# Substitutions in a minibinder against a deazaflavin-dependent nitroreductase family protein

A phenylalanine near the target's amino terminus stood out in the binding site, its ring lodged between two helices of an 86-residue minibinder. The target was a deazaflavin-dependent nitroreductase family protein from Actinomycetes. All structures and effects on binding were computational predictions, not measurements.

Target sequence: MTTKTFRSRLARALGAGKRAMYRGGRPNVVMRLWNRLDARLYSAGLVIASRAVVLQVPGRISGREITIPLAVADLDDEEYVVSMLGPKANWVRNVEAADGRVVLRRRGRSTAVQLEEVPPAERAPILRRYVAVAPAARPHLGLGPTAPLAEFERIAAEHPVFRIRKRLSP

Starting binder: SESLEELEERALKVAEKYPEVLAAIVLVAVTRGIKIEELDPNNEDDVESVRDILAMAGSKQAGLSDEKLKSYIDVFAKVLARLNAQ

Here is the predicted structure of the unmutated complex.
Amino acid sequence: MTTKTFRSRLARALGAGKRAMYRGGRPNVVMRLWNRLDARLYSAGLVIASRAVVLQVPGRISGREITIPLAVADLDDEEYVVSMLGPKANWVRNVEAADGRVVLRRRGRSTAVQLEEVPPAERAPILRRYVAVAPAARPHLGLGPTAPLAEFERIAAEHPVFRIRKRLSP
Amino acid sequence: SESLEELEERALKVAEKYPEVLAAIVLVAVTRGIKIEELDPNNEDDVESVRDILAMAGSKQAGLSDEKLKSYIDVFAKVLARLNAQ
Repeated sequence: MTTKTFRSRLARALGAGKRAMYRGGRPNVVMRLWNRLDARLYSAGLVIASRAVVLQVPGRISGREITIPLAVADLDDEEYVVSMLGPKANWVRNVEAADGRVVLRRRGRSTAVQLEEVPPAERAPILRRYVAVAPAARPHLGLGPTAPLAEFERIAAEHPVFRIRKRLSP
Repeated sequence: SESLEELEERALKVAEKYPEVLAAIVLVAVTRGIKIEELDPNNEDDVESVRDILAMAGSKQAGLSDEKLKSYIDVFAKVLARLNAQ
């Protein structure tokens, strides 16, 4: 097989994978980052929407940098990240191992932040805002942005929420 | 030893069977600012980063075994390393 034929078939498969991830009919931060691949602007930190960030944290086993694209939920002048996958998500476990000390990359700028876990009793309004700005989270939470607050209260303990605080020292 | 052609065939079989896995591997490398060949299939953090992306996308391939995900990361890292060495 020629290298050109291999690269063409691989590119076709990658396009199919991108489309399969998008077939849920819901824009998400993952798909917004996909739309930037052809621009090759990832290392410049350009994001498609102001609510998208890349979380960077040391891997708890290896110490190597781990990254994950996340949506930011904004509510009452505070910013939050949410685990739609729950407390067992790999990135959540790495955040916990780092005592919430992470780096957020947004628009090419990296900021050292402290992630502070929000108590379950305070999560519901944040989770409702989150599914409004991050539609891909709706199947994971089982709720849309118009659901009553009481429904978000029912599931609040299952979805960690972290308040973003800028760190003044490294 | 495995020829480049054999490695390419294995990579394409995975890519065509599980295109979402290829997409997730690419996205992990891109968000980290590294080449795919720099991913380490024996690093649990790299494997679980791919799994997080698949799970967030709602992909059934998030449920693939560790062994399968490791082998898929390995085949793409190796084939791209071989091709980029030319």

Binder helices 1, 2 and 4 met the target's helical stretch from Phe6 to Met21, while helix 3 crossed the target strand containing Ile68 and Pro69. Each mutant was made from, and compared with, the working design, the best obtained so far.

## Glu44Asp

Glu44, in binder helix 3, rested against target Ile61. If the binder took on Glu44Asp, its engagement was predicted to be impaired, so glutamate stayed. Aspartate, with the same charge but one methylene fewer, only grazed Ile61, suggesting that reach mattered here.

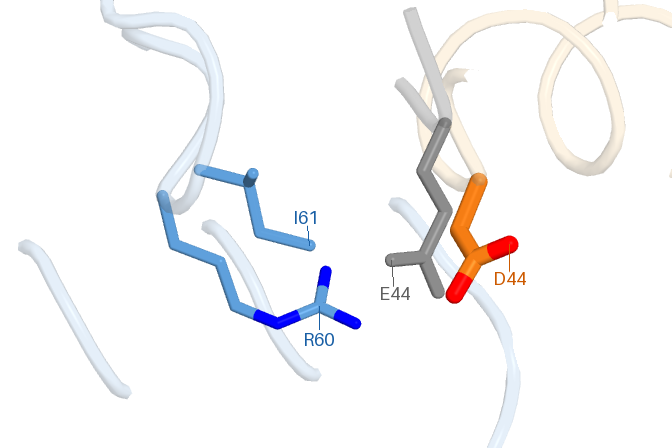
Glu44Asp is shown with the old side chain gray, the new one orange, and target Arg60 and Ile61 blue. Only one of the repeated predictions is pictured each time, with dashes for its possible hydrogen bonds; some don't hold up in repeat predictions, and the text doesn't count them.

## Val30Glu

Binder Val30, in helix 2, lay against target Leu37. The Val30Glu mutant outperformed the working design in predicted binding and replaced it. The glutamate sat near the like-charged target Asp38, which did not explain the gain. The benefit may have arisen elsewhere: binder Asp40 replaced Asp46 as the salt-bridge partner of target Arg64, and binder Glu48 paired with target Arg60.

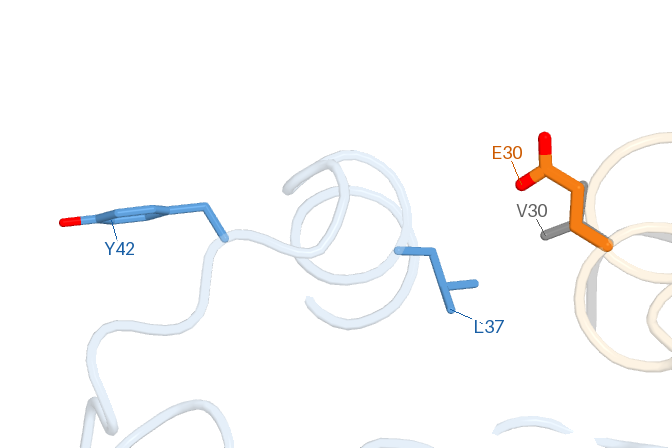
Val30Glu appears beside target Leu37 and Tyr42.

## Glu8Phe, Thr31Tyr, Asp52Asn and Gly58Asp

Binder Glu8 touched target Phe6, and Thr31 hydrogen-bonded to target Thr67 and Arg105. Asp52 bonded to the target backbone at Asn90 and Trp91, while loop residue Gly58 skirted target Arg23. The computed call was far worse, and the set was dropped. No reliable binding geometry emerged. A bulky tyrosine may have crowded the target strand, but no substitution was isolated.

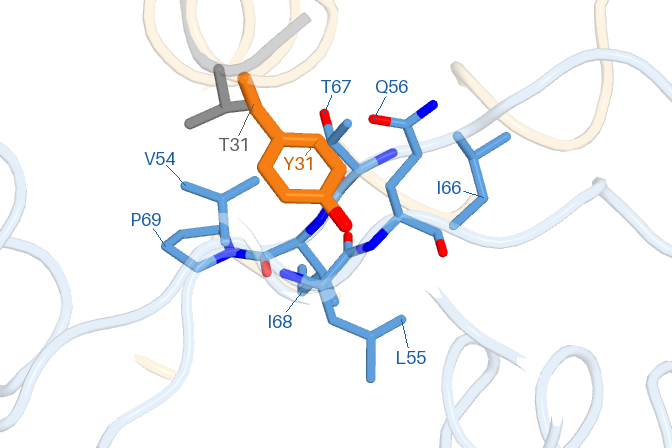
Thr31Tyr is overlaid on the earlier pose near target Val54, Thr67 and Pro69.

## Glu20Met and Asp45Ser

Glu20, in binder helix 2, contacted target Ala20; Asp45, in helix 3, met target Gly59 and Ile66 and hydrogen-bonded to Ser62. With both substitutions, engagement was expected to be severely impaired, and neither was kept. Met20 spread across target Gly17, Ala20 and Met21, but Ser45 had no lasting partner, and the binder shifted, breaking its Thr31 hydrogen bonds. These polar losses plausibly outweighed the added packing.

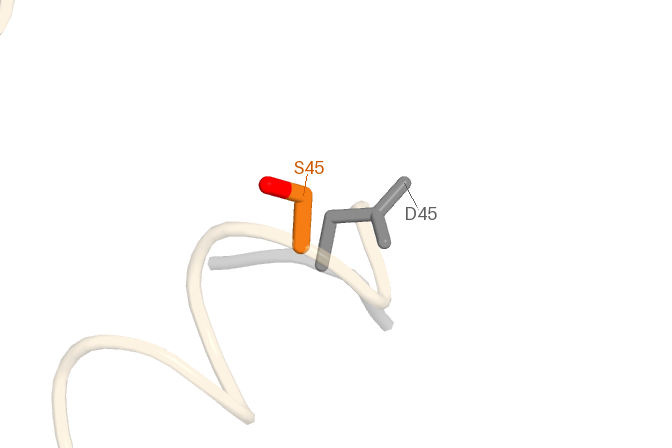
Asp45Ser is shown with the old binder overlaid on the new pose.

## Met56His

Met56, in binder helix 3, nestled among target Val30, Ile68, Met84 and Leu85, with a backbone hydrogen bond to His140. The Met56His mutant greatly underperformed the working design in predicted binding and was set aside. The binder could not be placed with confidence. In these particular surroundings, a rigid, polar ring may have fitted less readily than flexible methionine.

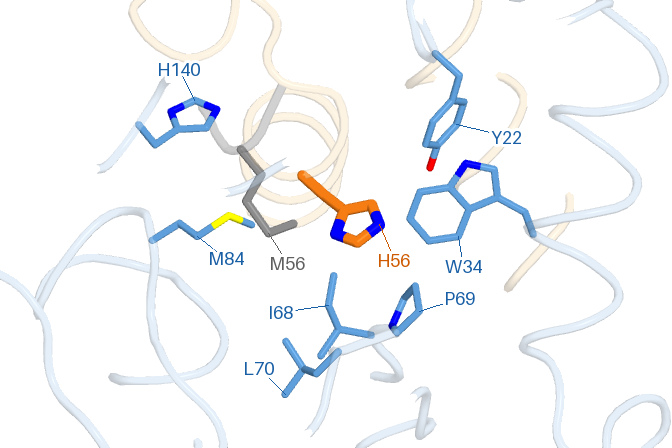
Met56His is drawn among target residues including Ile68, Met84 and His140.

## Glu8Gln

Glu8, in binder helix 1, leaned on target Phe6. For Glu8Gln the computed call was better, and it was carried forward. Glutamine kept that contact and added target Met1, while binder Asn84 gained a hydrogen bond to target Arg7. A neutral amide probably suited these nonpolar neighbours better than a carboxylate.

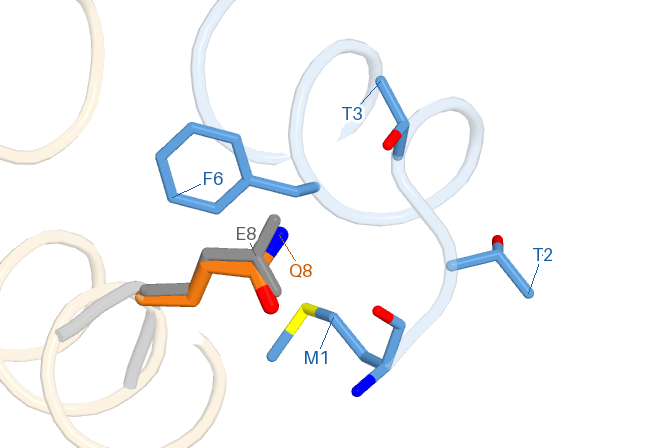
Glu8Gln appears with target Met1, Thr2, Thr3 and Phe6.

## Leu22Lys, Leu27Phe, Asp40Ser and Leu83Glu

In binder helix 2, Leu22 fitted against target Leu10, Ala13 and Leu14, and Leu27 against target Tyr42 and Pro69. Loop residue Asp40 brushed target Arg64, and Leu83, in helix 4, met target Phe6. If the binder took on all four, engagement was predicted to suffer greatly, so none was retained. The binder moved, with Lys22 reaching target Trp34, Phe27 reaching target Leu46, and Pro19 leaving target Ala16 and Gly17. Placing charges at two hydrophobic contacts was a possible cause.

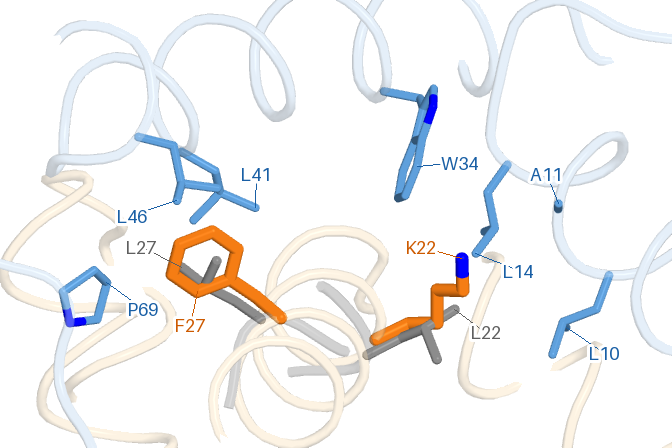
Leu27Phe and Leu22Lys are shown near target Leu10, Leu14, Trp34, Leu46 and Pro69.

## Val26Ala, Asp52Met, Met56His and Leu80Met

Binder Val26 contacted target Leu14 and Tyr42, and Leu80 grazed target Arg7 and Leu10. Asp52 bonded to target Asn90 and Trp91, and Met56 lay against target Ile68, Met84 and Leu85. This mutant's modelled binding surpassed that of the working design, and all four substitutions were adopted.

Ala26 and Met80 made only marginal contact. Met52 covered target Ile68, Pro69 and Leu85, while His56 met target Val29, Leu70 and Met84 and hydrogen-bonded to the Pro69 backbone. Since Met56His alone had fared badly, its effect evidently depended on the accompanying changes. Met52 may have taken over the hydrophobic role, freeing histidine to settle nearby.

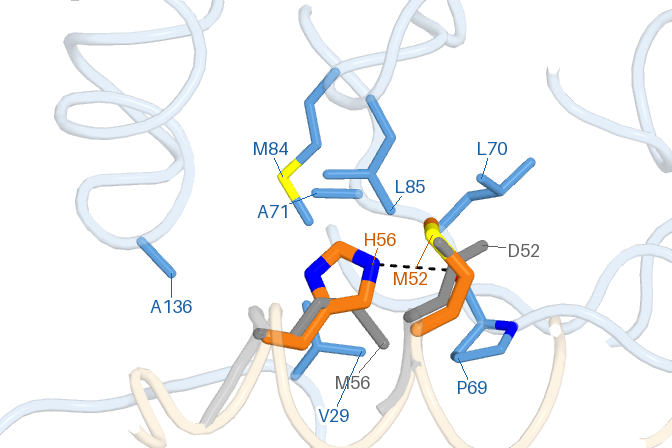
Met56His and Asp52Met appear near target Pro69, Leu70, Met84 and Leu85, with the old binder overlaid on the new pose.

## Leu27Ala and Glu48Tyr

Binder Leu27 now touched target Leu33 and Trp34, and Glu48, in helix 3, hydrogen-bonded to the target backbone at Asn90 and Trp91. With this pair, engagement was expected to be sharply impaired, and both were discarded. The pose changed, Ala27 held no stable contact, and Tyr48 merely skimmed target Leu70, Met84 and Leu85. Carboxylates suit the exposed backbone amides at the start of a helix, so losing glutamate probably hurt, although the smaller residue at position 27 could also have contributed.

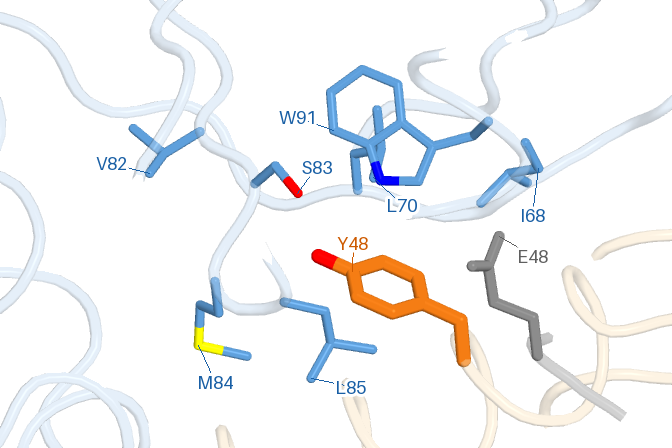
Glu48Tyr is drawn with target Ile68, Leu70, Met84, Leu85 and Trp91.

## Glu44His

Binder Glu44 by now made only glancing contact with target Asn90. The computed call for Glu44His was far worse, and glutamate remained. Histidine found no consistent partner, and the displaced binder lost its Thr31 bonds to target Thr67 and Arg105. The local contacts did not explain so large an effect.

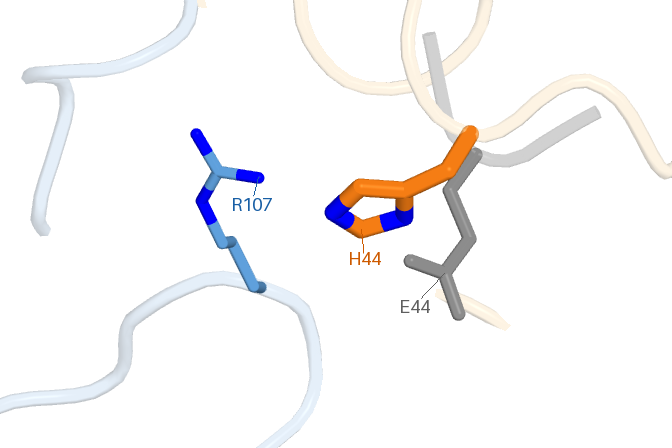
Glu44His appears near target Arg107, with the old binder overlaid on the new pose.

## Pro19Ala, Leu22Asp, Asp40Pro and Asp45Ser

Binder Pro19 rested on target Ala16, and Leu22 on target Leu10, Ala13 and Leu14. Asp40 lightly touched target Arg64, while Asp45 met target Ile66 and bonded to Asn94. The mutant fell far below the working design in predicted binding and was not pursued. Its placement was uncertain. An aspartate facing the target's leucines was a plausible liability, though inseparable from the other substitutions.

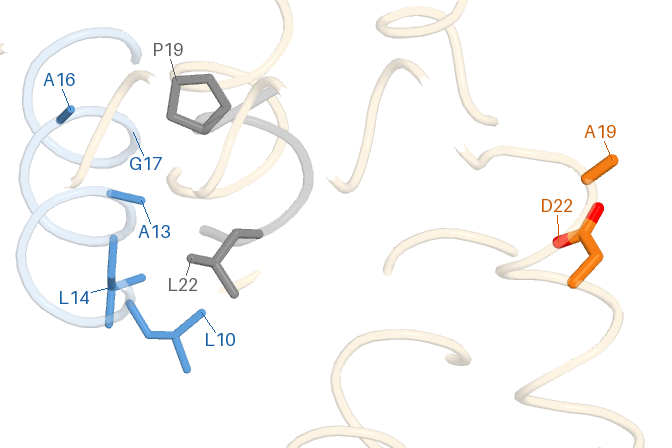
Leu22Asp and Pro19Ala are overlaid on the earlier pose beside target Leu10, Ala13, Leu14, Ala16 and Gly17.

## Asn43Asp and Ile53His

Asn43, in the loop before binder helix 3, brushed target Ser62, Arg64 and Ile66; Ile53 contacted target Val30 and Pro69. If the binder took on both substitutions, engagement was predicted to be enhanced, and they entered the working design. Asp43 formed a salt bridge with target Arg64, His53 retained target Pro69, and His56 gained target Ala71, although Leu27 left target Leu33 and Trp34. The new charge pair offered a likely explanation, but neither substitution was tested alone.

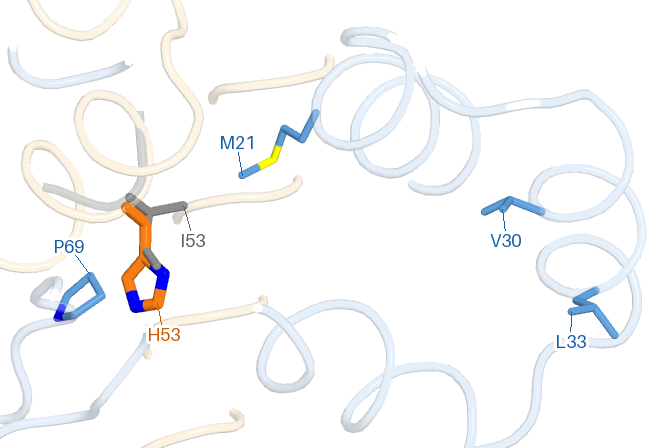
Ile53His is shown with target Met21, Val30, Leu33 and Pro69.

## Thr31Ala, Asp40Ser, Glu44Arg and Ala57Lys

Binder Thr31 made a backbone hydrogen bond to target Arg105, and Ala57 sat against target Met21. Asp40 and Glu44 scarcely reached target Arg64 and Asn90, respectively. The mutant's computed binding trailed the working design by a wide margin, and it was abandoned. No dependable pose was found. Exchanging two acids and two neutral residues for a more basic set may have disfavored this arginine-rich surface.

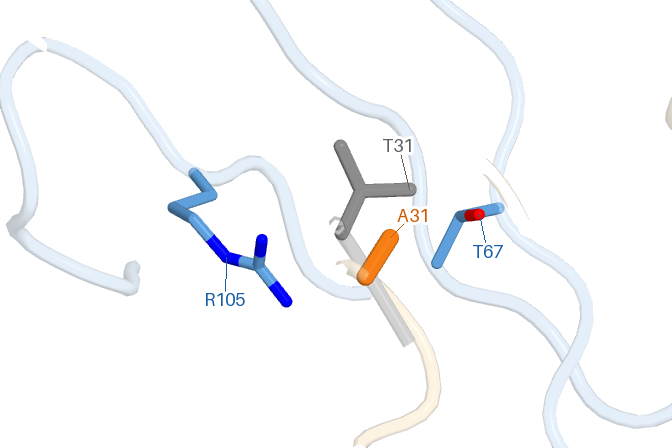
Thr31Ala is overlaid on the earlier pose beside target Thr67 and Arg105.

## Leu12Tyr, Glu20Trp, Arg32Gln and Asp43Tyr

Binder Leu12 lay among target Met1, Phe6, Arg9 and Leu10, and Glu20 against target Ala20 and Met21. Arg32 hydrogen-bonded to target Thr67, and Asp43 paired with target Arg64. The computed call was far worse, leaving the working design unchanged. The complex was too uncertain to interpret, but three bulky rings and the removal of a salt bridge could each have contributed.

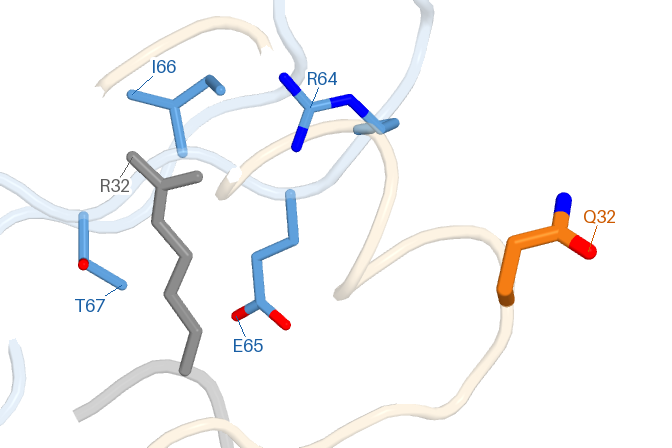
Arg32Gln is overlaid on the earlier pose near target Arg64, Glu65, Ile66 and Thr67.

## Glu30Val and His53Phe

Binder Glu30 had no persistent target contact, and His53 touched target Pro69. With both substitutions, engagement was expected to be impaired, and the pair was rejected. The restored valine met target Leu37, and Phe53 met target Val30 and Pro69, but binder Arg32 lost its hydrogen bond to target Thr67. Added hydrophobic contact apparently did not compensate, in keeping with the earlier preference for glutamate at position 30.

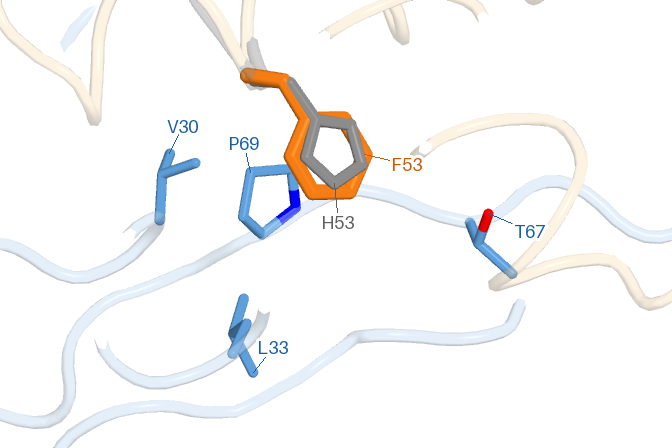
His53Phe appears with target Val30, Leu33, Thr67 and Pro69.

## The resulting design

The best design carried Glu8Gln, Val26Ala, Val30Glu, Asn43Asp, Asp52Met, Ile53His, Met56His and Leu80Met. Its interface was confidently modelled, and its predicted binding was far better than that of the starting binder.

Final sequence: SESLEELQERALKVAEKYPEVLAAIALVAETRGIKIEELDPNDEDDVESVRMHLAHAGSKQAGLSDEKLKSYIDVFAKVMARLNAQ

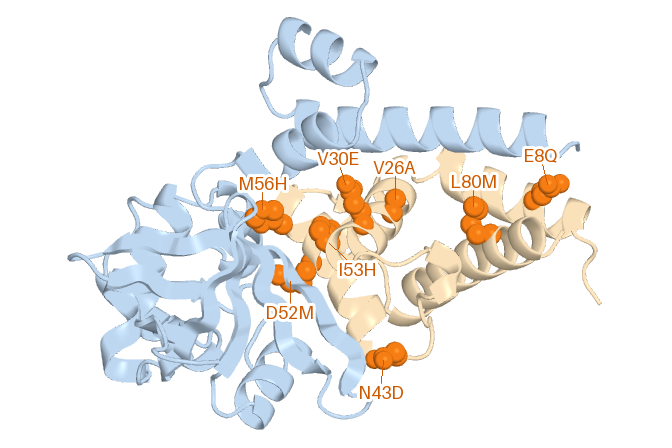
The final complex shows the target in pale blue, the binder in pale orange and the substituted side chains as orange spheres.

Against target Phe6, Leu10 and Leu14, the predictions favored a nonpolar binder face built from Leu12, Leu22, Phe76, Val79 and Leu83, with neutral Gln8 at its edge. They favored acids around the start of binder helix 3: Asp43 and Asp46 for target Arg64, Asp45 for target Asn94, and Glu48 for the target backbone at Asn90 and Trp91. Binder Thr31 and Arg32 added hydrogen bonds, while Met52, His53 and His56 covered the target strand around Pro69. Glutamate was preferred at binder positions 30 and 44 despite little direct contact.

Although much of the evidence came from combined substitutions, the predictions argued against charging the binder's nonpolar face, stripping acids from the start of helix 3, putting bulky aromatics at its hydrogen-bonding positions, or introducing His56 without its accompanying changes.